# Side-chain swaps in a nanobody against ribosomal protein bL21

The target was large ribosomal subunit protein bL21, from the Terrabacteria group.

Target sequence: MAYAIIETGGKQLRVEPGRFYDVERLPIEPEGTIDLEQVLLVQTDSQVHVGQPYVSGAVVSGTVMEHRRGPKVIVYKMRPKKKTRRKKGHRQELTRIMINEIRLNGESLGG

Starting nanobody, numbered sequentially rather than by an antibody scheme: EVQLVESGGGLVQPGGSLRLSCAASGRAASAAAMGWFRQAPGKGRELVASIMRKGGKTYYPDSVEGRFTISRDNAKRMVYLQMNSLRAEDTAVYYCAAYVELGPKRYGRYWGQGTQVTVSS

Computed backbone of the complex, before any changes:
């Protein structure tokens, strides 16, 4: 059983093959795949590969499932000339990806 | 080789404008898509604009739509972000990203070093 820690969107994310995760929005249509090379750590059944800062030769492959928006954040604003309270929503743009595999030096470690 | 170099950041007053540039070289010059992201202190990196090579289709999240415009000049291998009506919440490090086609429907993502934009009185 392998997992990796990747850096994406300024966050660290622990990923495993066969699971999906929300990352910063990608300009890739659904069914497209992306190779993520900012891999901080790769854990295998017997070894841990720790990056400095990235593990050389490590790639996490993911398939875009959908584009979605995160939780709505509501900001109340008063507009004196209109005499009404204005509700303004804001949501983070995200892409859901399914992790296909973790590769190290071209060799798949899971998936 | 993929290289991305951002420039054009700086200090600007609220309501002002700024134009960011991203010089792309190597495989980034023919990337399938280019994007601008930003990262404010203590927050995640978020997409603020993207542009597809084919057809030039653009995308903007609600937070910047109507204020930011992405464009590209293929002959000069440049991608631009025109930012108008800037607000304090636009303060962030802005990053250029390239999505390079590695095979059919398969992409790699590459980042520039970032350029600081500060919107303050």
């Amino acid at each position: 059983m392998a997992y990796a820690i990747i850096e994406t969107g300024g966050k660290q994310l622990r990923v495993e093959p066969g699971r999906f995760y929300d990352v910063e929005r990608l300009p890739i249509e659904p069914e497209g795949t992306i190779d993520l090379e900012q891999v901080l750590l790769v854990q295998t059944d017997s070894q841990v590969h720790v990056g400095q800062p990235y593990v050389s030769g490590a790639v996490v492959s993911g398939t875009v499932m959908e584009h979605r928006r995160g939780p709505k954040v509501i900001v109340y604003k008063m507009r004196p000339k209109k005499k009404t309270r204005r509700k303004k929503g804001h949501r983070q743009e995200l892409t859901r990806i399914m992790i296909n595999e973790i590769r190290l030096n071209g060799e798949s470690l899971g998936g | 080789e993929v290289q991305l170099v951002e420039s054009g950041g700086g200090l600007v007053q609220p309501g002002g404008s700024l134009r960011l540039s991203c010089a792309a070289s190597g495989r980034a010059a023919s990337a399938a898509a280019m994007g601008w992201f930003r990262q404010a202190p203590g927050k995640g990196r978020e997409l603020v604009a993207s542009i597809m090579r084919k057809g030039g289709k653009t995308y903007y999240p609600d937070s910047v739509e109507g204020r930011f415009t992405i464009s590209r000049d293929n002959a000069k291998r440049m991608v631009y972000l025109q930012m108008n009506s800037l607000r304090a919440e636009d303060t962030a490090v802005y990053y250029c990203a390239a999505y390079v086609e590695l095979g059919p429907k398969r992409y790699g993502r590459y980042w520039g070093q970032g350029t600081q934009v500060t919107v303050s009185s």

All structures and outcomes here were computed, so they are predictions of binding rather than measurements.

## Candidate 1

Y59N in CDR2 and R109M in CDR3 scored far below the starting nanobody, the first reference. Tyr59 had rested against the target's Arg25 and Glu93, while Arg109 had formed a salt bridge with target Glu24. The candidate could not be placed reliably, and either loss might have been responsible.

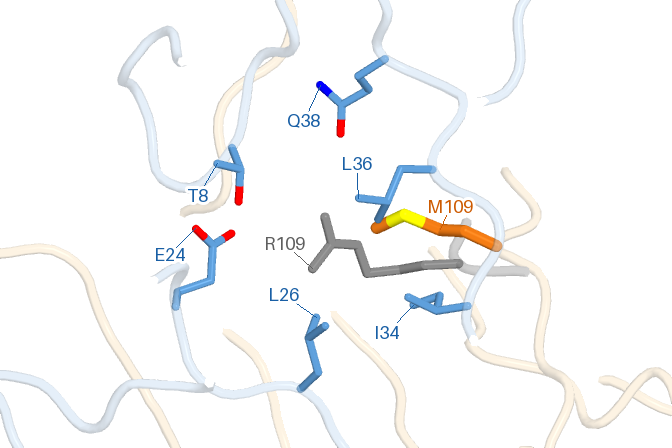
R109M near target Glu24, Leu26 and Ile34, with the old side chain gray, the new one orange and target residues blue. Each close-up shows one of several predicted models, with close polar atoms joined by dashes; the description keeps to bonds found in a majority of the models.

## Candidate 2

The CDR3 swaps R106W and G108D were predicted to be very harmful. Arg106 had paired with target Asp35, which Gly108 only grazed. Removing a positive charge and adding a negative one beside that aspartate may have caused repulsion, but no dependable structure emerged to show it.

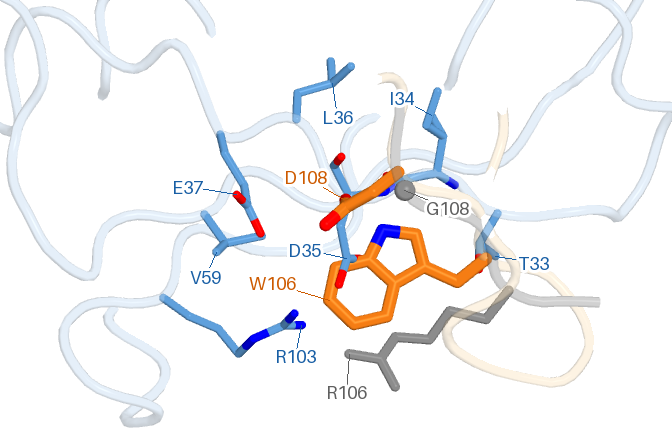
R106W and G108D, overlaid on the reference pose, near target Thr33, Asp35 and Arg103.

## Candidate 3

Combining Y59P with Y107G in CDR3 also scored far below the reference. Tyr107 had packed against target Ile28 and made backbone hydrogen bonds with target Thr33 and Asp35. Both swaps removed aromatic rings, and proline and glycine can each disturb a strand. The binding position became uncertain.

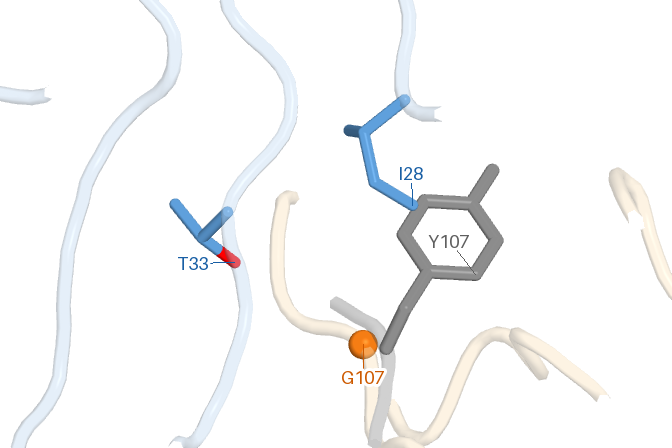
Y107G beside target Ile28 and Thr33.

## Candidate 4

A32H in CDR1, together with R109E, scored above the reference and replaced it. Ala32 had made no lasting contact, whereas histidine just reached target Pro27 and Ile28. Glu109 gave up the salt bridge to target Glu24 and lay against target Ile34. These light contacts did not readily explain the gain.

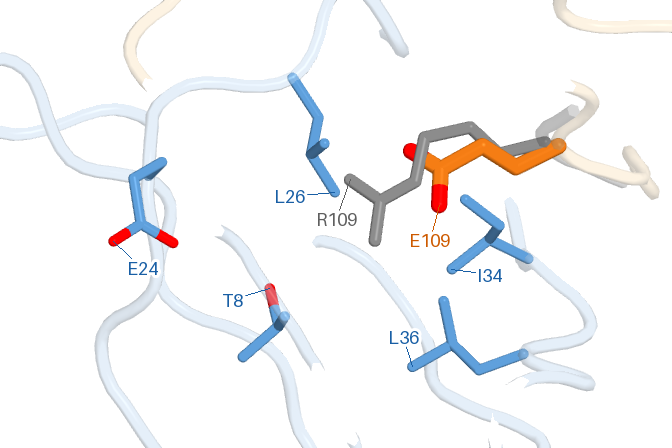
R109E near target Glu24, Leu26 and Ile34.

## Candidate 5

The reversal E109R was predicted to be helpful and became the reference. The restored arginine formed a salt bridge with target Glu37, rather than Glu24, and a hydrogen bond with target Gln38. His32 now hydrogen-bonded to the backbone of target Pro27, and the backbone bond from framework Arg45 moved from target Gly9 to Gly10.

This design differed from the start only by A32H, so the histidine accounted for the net gain, perhaps by settling the nanobody into a slightly different position.

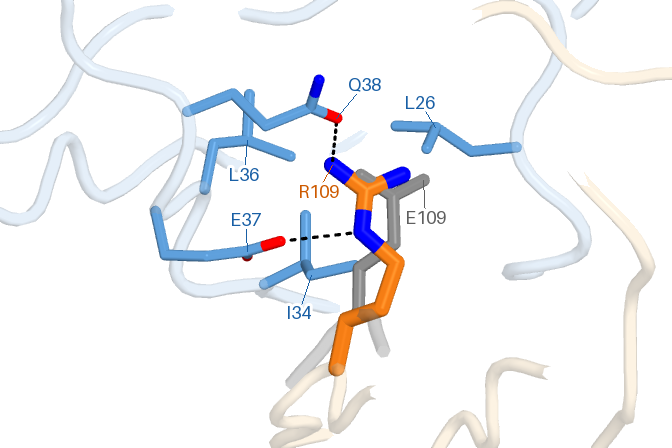
E109R near target Ile34, Glu37 and Gln38.

## Candidate 6

K57S in CDR2, paired with Y107R, scored below the reference. Ser57 removed a positive charge near target Arg25, while Arg107 kept the backbone bonds and Ile28 contact and added a salt bridge to target Glu29. However, Tyr99 in CDR3 lost touch with target Ile28. Nonpolar packing may have mattered more than the apparently better charge pairing.

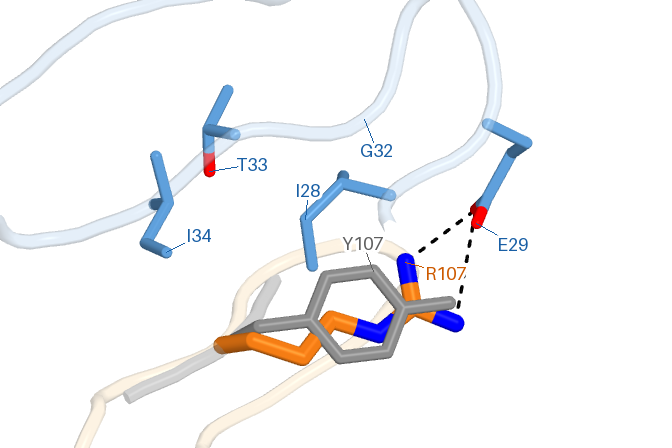
Y107R near target Ile28, Glu29 and Thr33.

## Candidate 7

On its own, R109H was predicted to be strongly harmful. The shorter, mostly neutral histidine only brushed the target, losing the bonds to target Glu37 and Gln38. Framework Trp111 also lost its hydrogen bond and packing with Glu37, suggesting that arginine had supported its neighbour's contacts too.

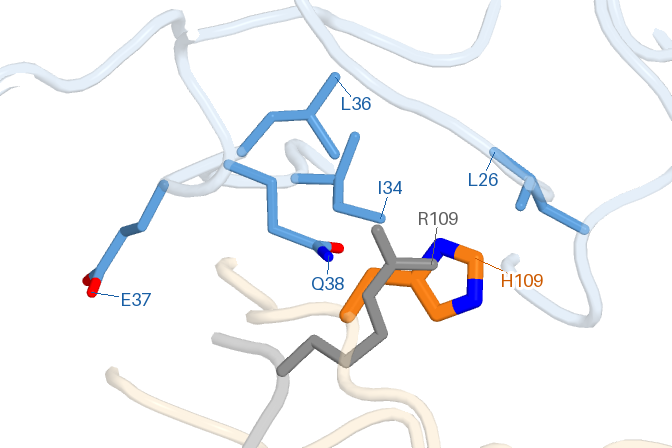
R109H near target Leu36, Glu37 and Gln38.

## Candidate 8

R106G was predicted to be harmless, scoring about level with the reference, which was kept. In this pose Arg106 made only a glancing contact with target Thr33, as did glycine. The long side chain apparently contributed little.

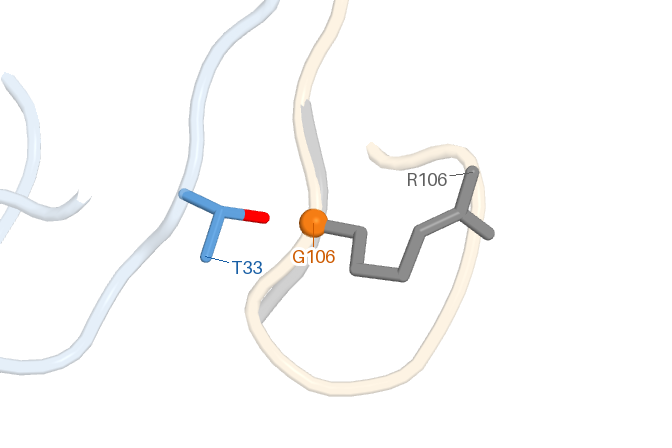
R106G beside target Thr33.

## Candidate 9

The CDR1 pair H32V and A33S scored well below the reference. Valine could not replace histidine's hydrogen bond to the target's Pro27 backbone, and the more polar serine scarcely met the proline ring that Ala33 had packed against. Framework Arg45 and Leu47 also lost backbone bonds, hinting at wider loosening.

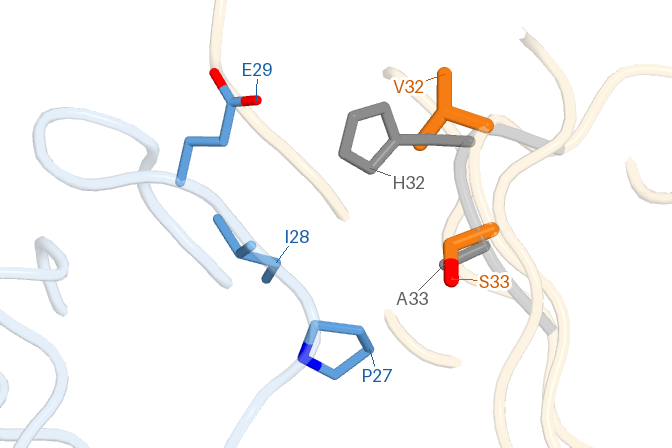
H32V and A33S near target Pro27, Ile28 and Glu29.

## Candidate 10

Together, H32K and K57H were predicted to be harmful. Lys32 leaned on target Ile28 but lacked the bond to the Pro27 backbone, and His57 made no persistent contact. As in candidate 6, removing the charge near target Arg25 brought no net benefit, although a second swap again obscured its effect.

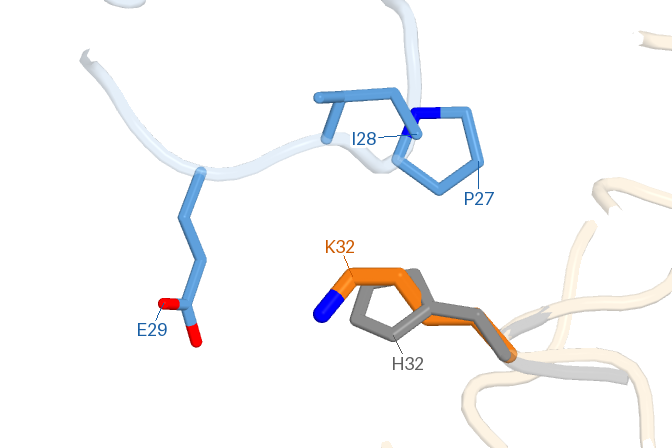
H32K near target Pro27, Ile28 and Glu29.

## Candidate 11

The single swap Y59S scored far below the reference. Serine fell short of target Arg25 and Glu93, and the framework's backbone bonds to target Glu7, Gly10 and Glu24 disappeared. Tyrosine's broad ring probably anchored this side of the interface, which would also fit candidates 1 and 3.

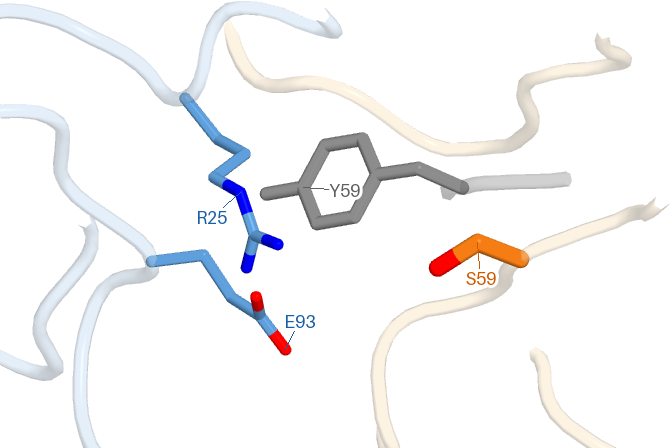
Y59S near target Arg25 and Glu93.

## Candidate 12

H32I with Y107V was predicted to be very harmful. Isoleucine could not supply His32's side-chain hydrogen bond, and valine offered less surface than tyrosine to target Ile28. With no trustworthy pose, their separate effects remained unknown.

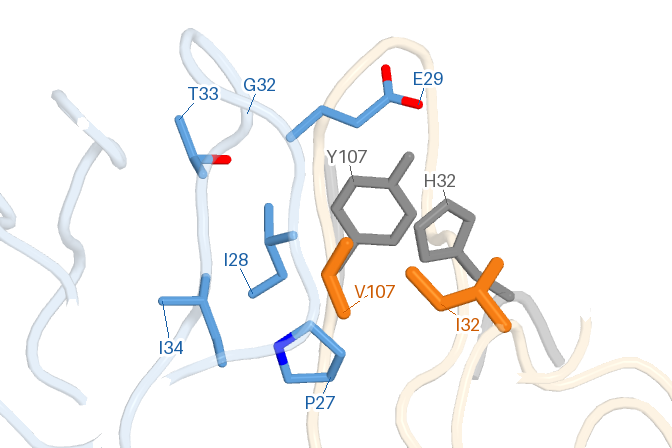
Y107V and H32I near target Pro27, Ile28 and Thr33.

## Candidate 13

R106K and R109K scored far below the reference despite conserving charge. Lys106, like arginine, hardly met target Thr33. Lys109 kept the hydrogen bond to target Gln38 but lost the Glu37 salt bridge, and Trp111 again lost its hold on Glu37. Arginine's longer reach and forked tip probably mattered as well as its charge.

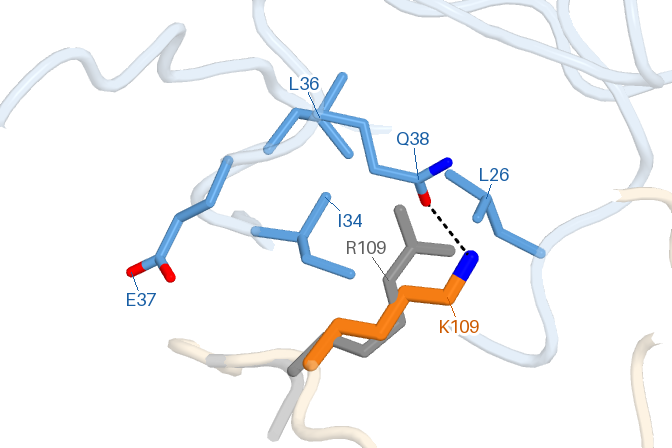
R109K near target Leu36, Glu37 and Gln38.

## Candidate 14

S50T in CDR2, combined with R109K, scored below the reference. Threonine, with its extra methyl group, packed against target Pro27, where Ser50 had no stable contact. Lys109 and Trp111 again missed target Glu37. The drop was smaller than in candidate 13, but both Thr50 and Arg106 distinguished this candidate from that one.

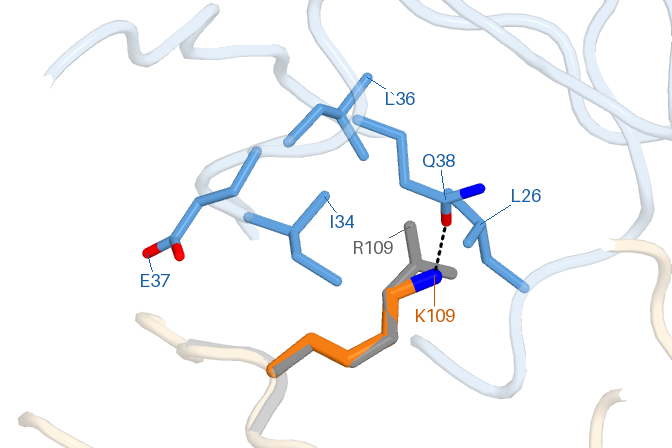
R109K near target Ile34, Glu37 and Gln38.

## Candidate 15

S50T with R106H was predicted to be helpful, and both swaps entered the reference. Thr50 again met target Pro27. Where Arg106 had only skimmed target Thr33, histidine packed against Thr33 and Asp35 and hydrogen-bonded to the latter. Neighbouring Lys105 gained another hydrogen bond to Thr33. Both swaps plausibly improved the fit, but neither was tested alone.

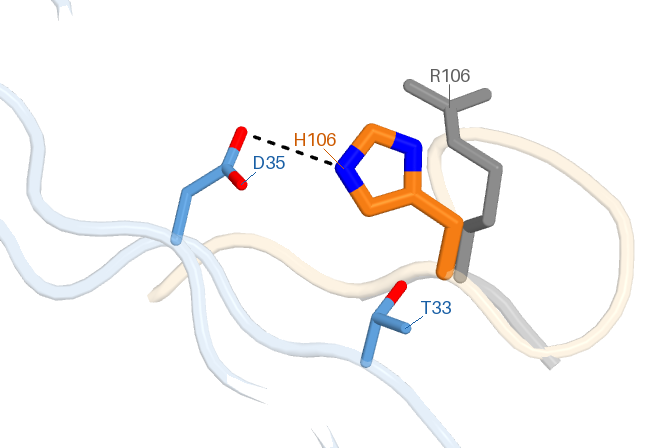
R106H beside target Thr33 and Asp35.

## Candidate 16

M52S in CDR2 and Y99R together scored far below the reference. Met52 had covered target Pro27, and Tyr99 had spanned target Pro27, Ile28 and Ile34. A small polar residue and a charged one probably suited this hydrophobic patch poorly, though the complex could not be modelled with confidence.

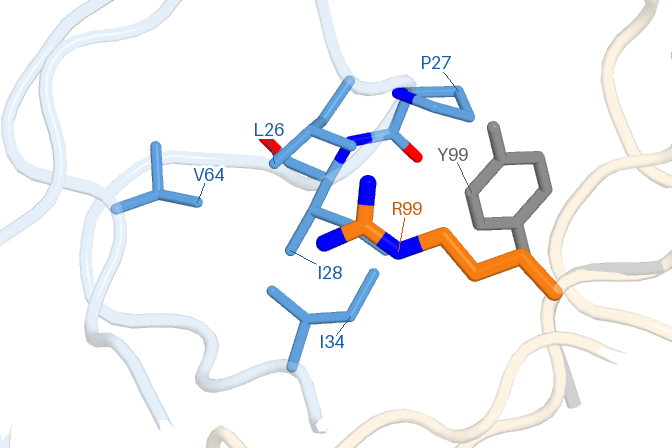
Y99R, overlaid on the reference pose, near target Pro27, Ile28 and Ile34.

## Candidate 17

R109Y alone was predicted to be strongly harmful. Tyrosine lay against target Gln38 but made neither of arginine's polar bonds. Trp111 lost its hydrogen bond to target Glu37, and Thr50 slipped off target Pro27. Aromatic bulk seemed a poor substitute for the salt bridge.

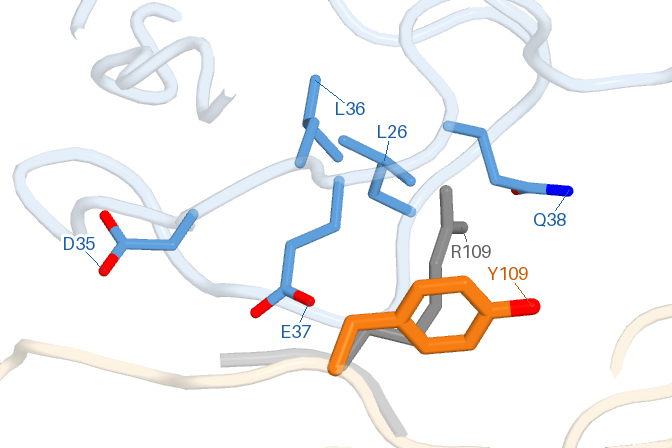
R109Y near target Leu36, Glu37 and Gln38.

## The resulting design and the target's preferences

Candidate 15 was the best overall. It carried A32H, S50T and R106H, scored far above the starting nanobody and had a confidently predicted interface.

Final sequence: EVQLVESGGGLVQPGGSLRLSCAASGRAASAHAMGWFRQAPGKGRELVATIMRKGGKTYYPDSVEGRFTISRDNAKRMVYLQMNSLRAEDTAVYYCAAYVELGPKHYGRYWGQGTQVTVSS

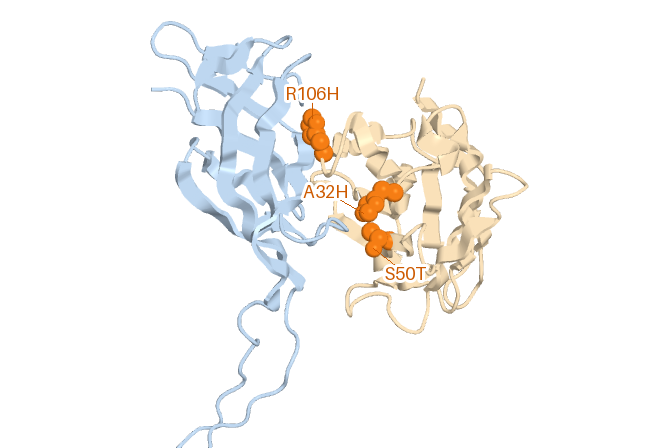
The whole final complex, with the target pale blue, the nanobody pale orange and side chains that differ from the start as orange spheres.

The predictions favored covering the target's hydrophobic Pro27, Ile28 and Ile34 with nonpolar and aromatic groups, supplied by the nanobody's Ala33, Thr50, Met52, Tyr99 and Tyr107. At that patch's edge they favored His32, hydrogen-bonded to the Pro27 backbone. Along target Thr33 to Asp35, the preferred design kept Tyr107's backbone bonds and placed histidine at position 106, although glycine had matched arginine there.

Two flanking positions had direct support from single swaps: the large ring of Tyr59 against target Arg25 and Glu93, and Arg109, which shared target Glu37 and Gln38 with Trp111.

The predictions argued against shrinking Tyr59 or replacing Arg109, even with lysine. On the weaker evidence of paired swaps, they also disfavored giving up His32 or trading the tyrosines over the hydrophobic patch for small or charged residues.